# Shaping a minibinder against a Hyphomonas DUF4242 protein

A phenylalanine ended the target's chain, offering a binder an aromatic ring right beside the terminus. The target was a DUF4242 domain-containing protein from Hyphomonas sp., possibly just one domain of it, and the binder was a helical minibinder of 89 residues. All structures and effects on binding described here were predicted by computer, not measured.

Target sequence: MTEQRFTIHQTGSTQELDAIHRALADEPAITAIVEESGRHYSVPDGDDLPEWTALRVYCQTDGDVAAFMDALRHRLAERLGWQVVNEVTFASF

Starting binder: SLKHAKRLVKHMLDFKKEAEKKGLSEDEQMKELMKRVMEFVKENPDLREYVEKNFGGDIQSPNFLAAVQSEYAFIKKNPAEMEAELAAN

Backbone model:
Amino acid sequence: MTEQRFTIHQTGSTQELDAIHRALADEPAITAIVEESGRHYSVPDGDDLPEWTALRVYCQTDGDVAAFMDALRHRLAERLGWQVVNEVTFASF
Amino acid sequence: SLKHAKRLVKHMLDFKKEAEKKGLSEDEQMKELMKRVMEFVKENPDLREYVEKNFGGDIQSPNFLAAVQSEYAFIKKNPAEMEAELAAN
């Protein structure tokens, strides 16, 4: 198993992301979570959007991080409902 | 896949070093970062395909823009970690 990272983020609201953050405490493969936020810059017109908030999630996995994120999305949906999970975006760089 | 993501991260890290050397404000950095990332992705068709596949099909989407900005914030707070991660490949 190796440590990998990804983000879960939401723009404008933090309600659904906060619920997810609390639920992640029950995920044994997750080793750390760091919360970050910032201004949202649009390109090319420069319009400002509401702030983004992100959870940077570190996990121990022996597979593809994309597969872990997909499985996690489904576990979260079982627990919190798709109405919560569909409000956030999972991303991996 | 992961190789493409690391190309984006390296591009952003290289920009950060340049921006700090030039003394750009945070607002200046973010506007220039977004411009440079968009240009980089356009110039690299395999990277563009990766971005479109993984971030909702449009490189100007709020999902991709937010992901770039959050990753850049991480790079700014953790530059040594990012240097080590890139060097391991």
């Amino acid at each position: 198993m190796t440590e990998q990272r990804f983000t879960i983020h939401q723009t404008g609201s933090t309600q659904e992301l906060d619920a997810i953050h609390r639920a992640l405490a029950d995920e044994p493969a997750i080793t750390a979570i760091v919360e970050e936020s910032g201004r949202h810059y649009s390109v090319p017109d420069g319009d400002d959007l509401p702030e983004w908030t992100a959870l940077r999630v570190y996990c121990q996995t022996d597979g593809d991080v994309a597969a872990f994120m997909d499985a996690l999305r489904h576990r979260l949906a079982e627990r919190l409902g798709w109405q919560v999970v569909n409000e956030v975006t999972f991303a991996s760089f | 896949s992961l190789k493409h993501a690391k190309r984006l991260v390296k591009h952003m890290l290289d920009f950060k070093k340049e921006a700090e050397k030039k003394g750009l404000s945070e607002d200046e950095q973010m506007k220039e970062l977004m411009k440079r990332v968009m240009e980089f992705v356009k110039e690299n068709p395999d990277l563009r395909e990766y971005v479109e596949k993984n971030f909702g099909g449009d490189i100007q989407s709020p999902n991709f823009l937010a992901a770039v900005q959050s990753e850049y914030a991480f790079i700014k707070k953790n530059p040594a970690e990012m240097e080590a991660e890139l060097a391991a490949n």

Binder helices 1 and 4 gathered around that phenylalanine, target F93. Helix 4 also crossed the target's strands, while helix 2 faced the loop bearing target Y41 and V43. Each variant was built from, and compared with, the best design so far, called the parent sequence. Swaps always refer to the binder, and target residues are marked as such.

## Helix 4 and the target's strands

V9L+A66S+Q69M+E71D was predicted to bind far more weakly than the parent sequence. No reliable bound structure emerged, so only the old contacts offered clues. Q69 had hydrogen-bonded to target W52 and the backbone of target Y41, a role methionine fills poorly. V9 had touched target F93, and A66 target H9.

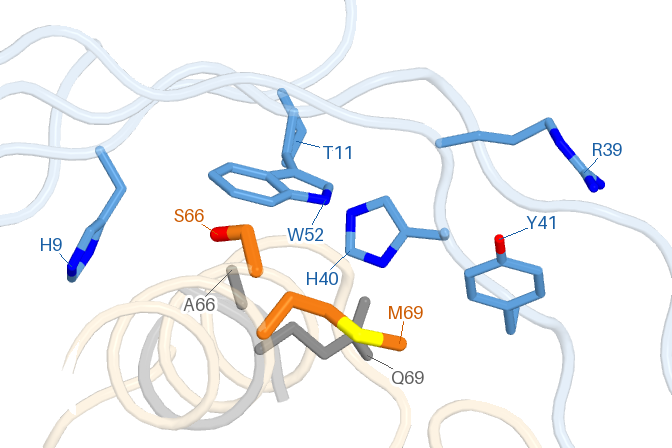
Q69M and A66S near target H9, H40, Y41 and W52, with old side chains gray, new ones orange and target residues blue. Here and below, any dashes link polar atoms that lie close in one sampled model; the text follows the consensus of the predictions, so the two can differ.

D27N+E71D+F74Y+E81N also scored far below the parent sequence, with no trustworthy placement. E71 had formed a salt bridge with target R5 while touching target F93, and the shorter aspartate may have struggled to reach both. The other swaps altered contacts with target Y41, R56 and Y58, so the cause stayed open.

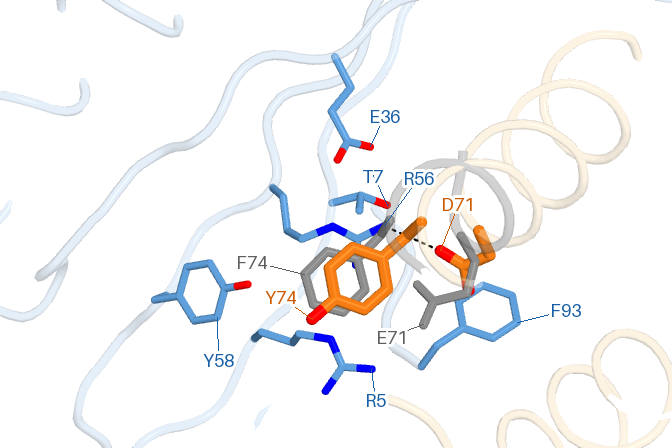
E71D and F74Y with target R5, R56 and F93.

With A66D+V68Y+Q69G+F74L, the modelled interaction got weaker, and the binder's position was uncertain. Glycine removed Q69's hydrogen-bonding side chain and tends to loosen helices. Tyrosine added bulk where V68 had met target F93, and leucine replaced a ring that had rested against target R5 and R56.

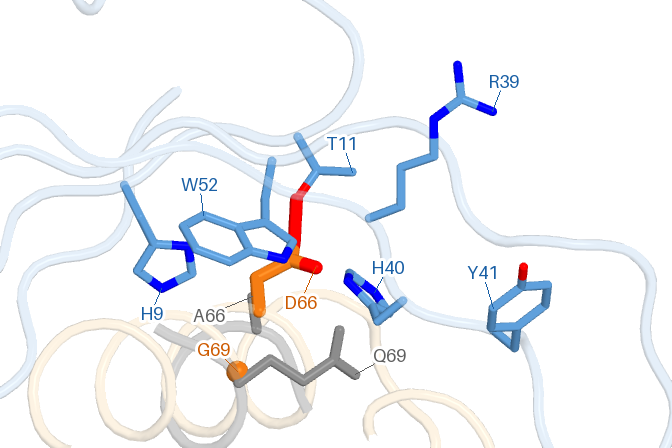
A66D and Q69G beside target H9, H40, Y41 and W52.

M12I+A67T+Q69E+A73E ranked worse and yielded no dependable complex. Glutamate keeps glutamine's shape but cannot normally donate a hydrogen bond. The other swaps put branched side chains at positions facing target F93 and a charge where A73 had touched target W52.

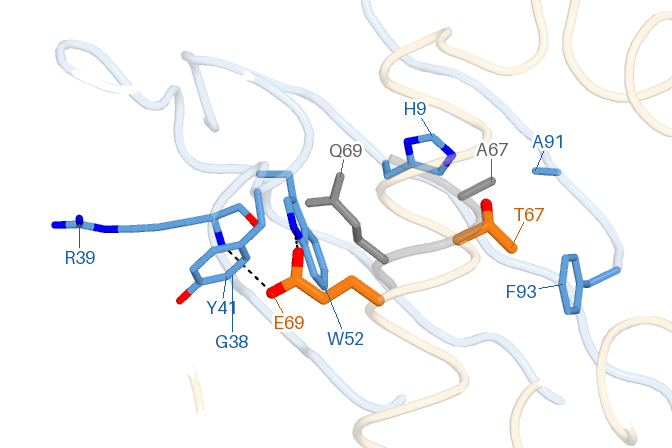
Q69E and A67T among target Y41, W52 and F93.

A67Y+E85Y was predicted to bind more weakly, again without a clear arrangement. A67 had sat against target F93, perhaps with too little room for a ring. Tyrosine at 85, in helix 5, also gave up the charge that had paired with target R5.

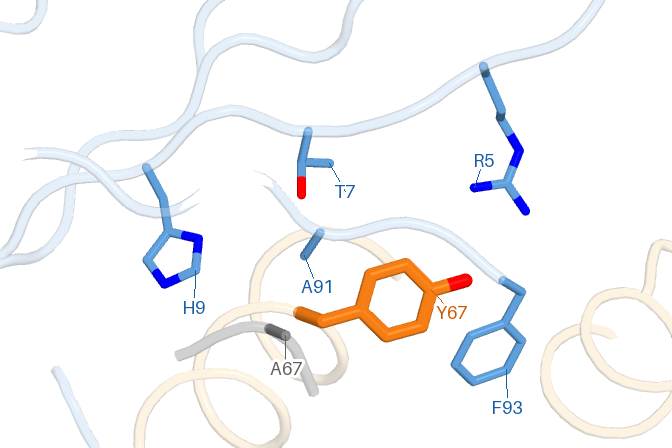
A67Y near target H9, A91 and F93.

K35L+Q69R+F74L+E85K ranked far worse, and its docking remained unresolved. Lysine at 85 plausibly turned attraction to target R5 into repulsion, while arginine replaced Q69's compact amide with a long, charged group. K35 had only grazed target V43.

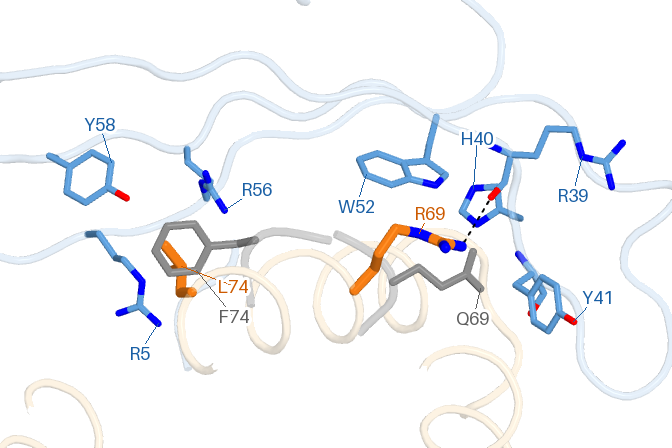
Q69R and F74L with target R5, Y41, W52 and R56.

## The flanking loop and the edges of the sheet

M38L+A66S+F74W+E81D scored about level with the parent sequence. L38 leaned on target V43, S66 hydrogen-bonded to target H9 and H40, and W74 lay against target V34 and R56. D81 made no lasting contact. The new contacts brought no net gain, but showed that A66S, also in the first variant, could be tolerated.

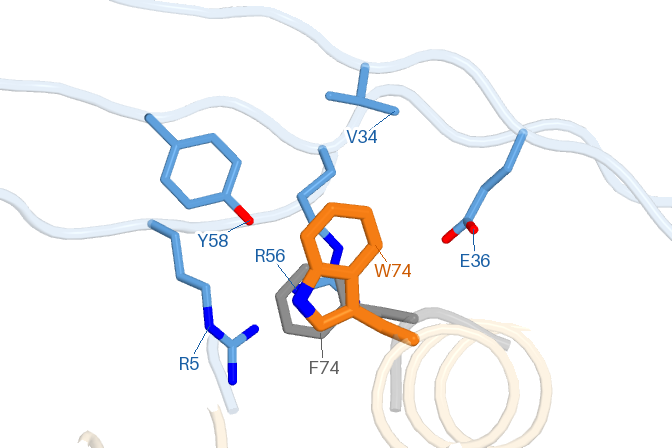
F74W beside target R5, V34 and R56.

D27E+K31L+E81H+E85D left the modelled interaction essentially unchanged. E27 touched target Y41 without D27's hydrogen bond, L31 settled against the same ring, and H81 found no consistent partner. D85 kept the salt bridge to target R5, suggesting that charge mattered more than length there.

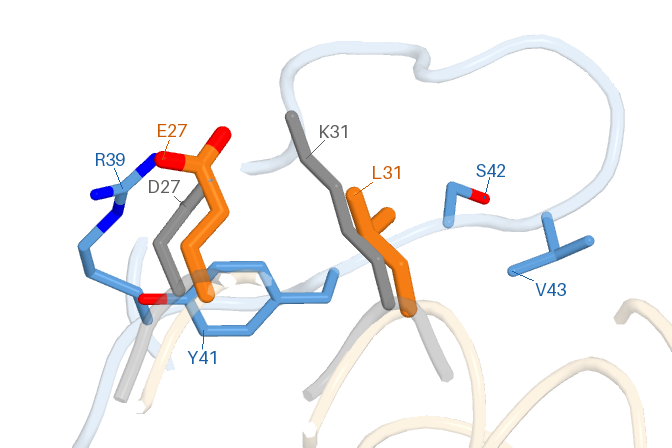
D27E and K31L near target R39 and Y41.

N63L+Q69S scored below the parent sequence and could not be placed reliably. Leucine could not reproduce N63's hydrogen bond to target T89, and serine was probably too short to span target Y41 and W52. Either swap could have been responsible.

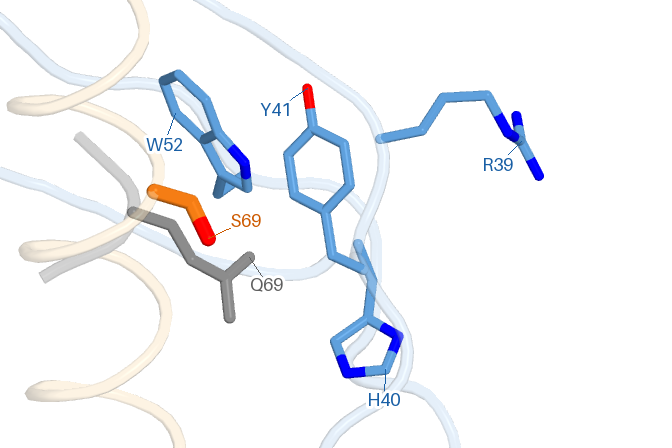
Q69S with target H40, Y41 and W52.

For A66L+F74W, predicted binding stayed about the same. L66 met target H40 and W52 instead of H9, and W74 again reached target V34 and R56. Binder L8 and F64 gained contact with target F93, but Q69 let go of target W52, so gains and losses may have balanced.

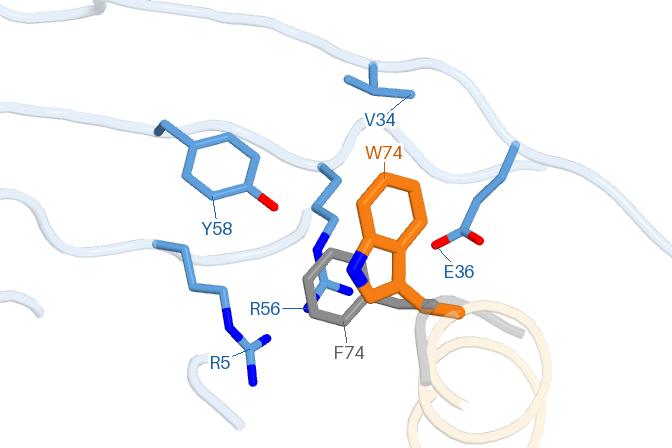
F74W among target V34, E36 and R56.

K77D ranked alongside the parent sequence. K77, in helix 4, had only brushed target E36, and aspartate held no lasting contact, which may explain why reversing the charge mattered so little.

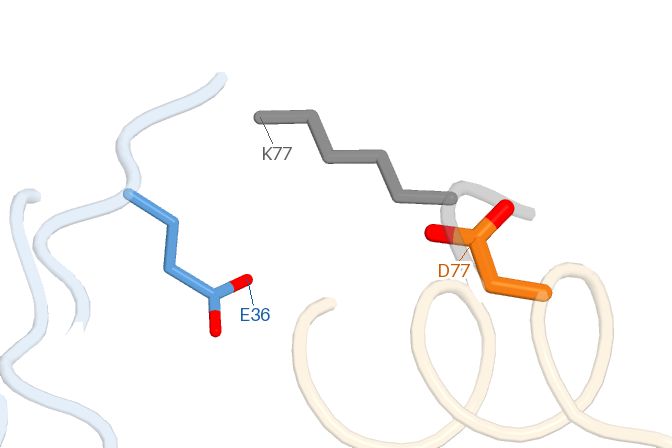
K77D near target E36.

M38H was predicted to bind more tightly and became the parent sequence. Methionine, in helix 2, had hardly reached target V43, whereas the histidine ring rested against it. Binder L8 also gained contact with target F93, and L65 with target S42. The gain belonged to this single swap, but contact with target V43 did not fully explain it, since L38 had made that contact in a variant that scored level.

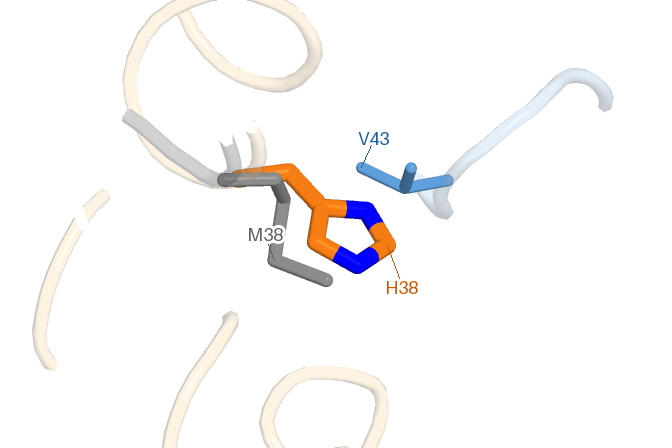
M38H beside target V43.

D27E+L65Q+A73K+M82A ranked better, and all four swaps were carried forward. Q65 traded leucine's contacts with target H40 and S42 for a hydrogen bond to the backbone of target V43. K73 stretched along target W52 and E36 and hydrogen-bonded to the backbone of target S37. These bonds may have outweighed what was lost at 27, where aspartate had by then paired with target R39 as well as Y41, and glutamate merely touched Y41. Position 82 contributed little contact before or after.

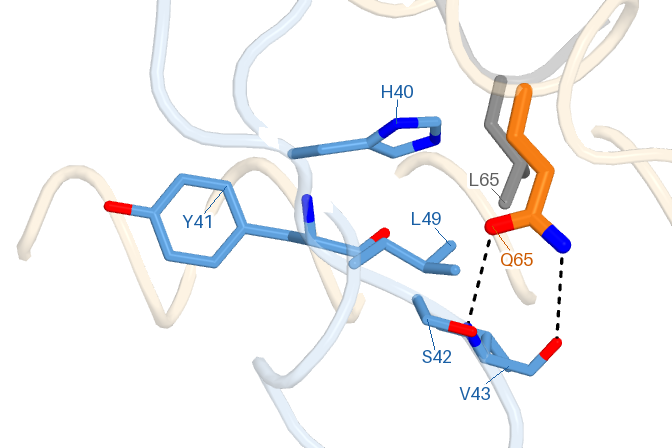
L65Q with target H40, S42 and V43.

## Around the terminal phenylalanine and the central tryptophan

The modelled interaction got much weaker with A5R+E27D+P62V+A67G. The binder's new arginine hydrogen-bonded to the backbone of target F93 but came close to the like-charged target R5. G67 nearly lost touch with target F93, and D27 only skimmed target R39 and Y41. V62 gained contacts with target T11, H40 and W52, yet Q65 lost its bond to target V43. Repulsion and looser packing were both plausible causes.

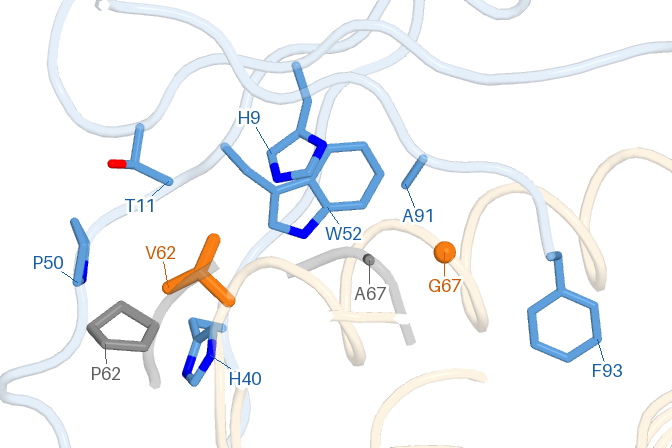
P62V and A67G among target T11, H40, W52 and F93.

E27K+Q69T+S70L+N78Q scored far below the parent sequence. K27 lost hold of target Y41, and T69 touched target W52 but lacked Q69's bond to the target Y41 backbone. L70 spread across target T7, H9, W52 and A54, while Q78 stayed peripheral. Q65's bond to target V43 vanished again, suggesting that extra nonpolar contact could not make up for a looser grip on the loop.

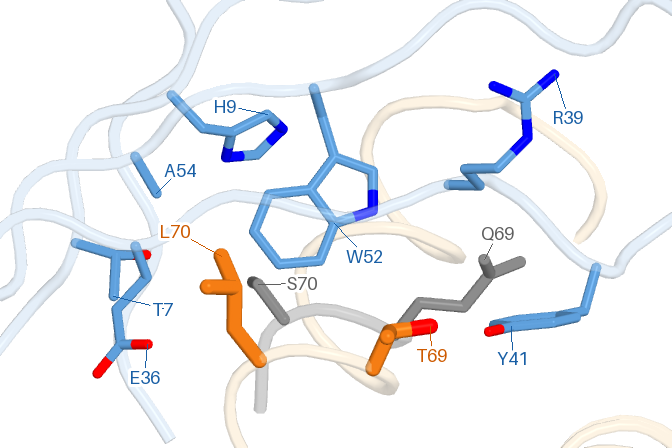
S70L and Q69T with target H9, Y41, W52 and A54.

F55W+Q60K was predicted to bind more tightly, and both swaps were kept. In the binder loop before helix 4, F55 had touched target A91, and the larger tryptophan covered target T89, A91 and F93. Binder K6 gained a hydrogen bond to the target F93 backbone, although Y50 lost its bond to target S92. K60 stayed at the fringe near target V43, making tryptophan the likelier contributor, though it was never tested alone.

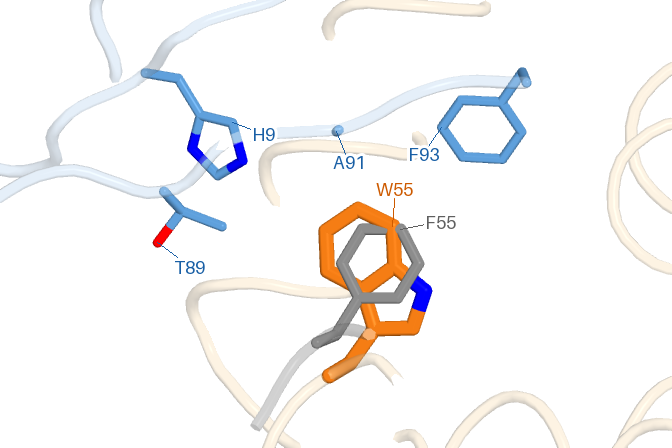
F55W beside target T89, A91 and F93.

## The whole interface

That variant was the best overall. Carrying D27E+M38H+F55W+Q60K+L65Q+A73K+M82A, it ranked far better than the starting design and had a confidently modelled interface.

Final binder: SLKHAKRLVKHMLDFKKEAEKKGLSEEEQMKELMKRVHEFVKENPDLREYVEKNWGGDIKSPNFQAAVQSEYKFIKKNPAEAEAELAAN

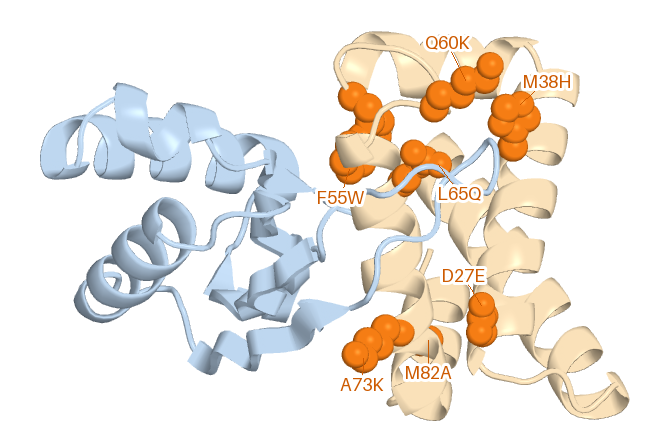
The final complex, with the target pale blue, the binder pale orange and side chains that differ from the start as orange spheres.

The predictions favored enclosing target F93 with nonpolar side chains from helix 1, a small alanine at binder position 67 and a broad tryptophan at 55. Along the target loop, they favored histidine at 38 against V43 and glutamines at 65 and 69 bonding to the backbone. On the strands, they favored N63 by target T89, a long lysine at 73 across target W52 and E36, phenylalanine or tryptophan at 74 by target R56, and E71 plus an acid at 85 facing target R5.

The changes to avoid were replacing Q69 or A67, shortening E71 and placing positive charge near target R5. Every variant that did so ranked worse, although each carried other swaps too. Added contact alone did not reliably improve predicted binding, and the largest drops among variants with a defined structure came with the loss of backbone hydrogen bonds to the target loop.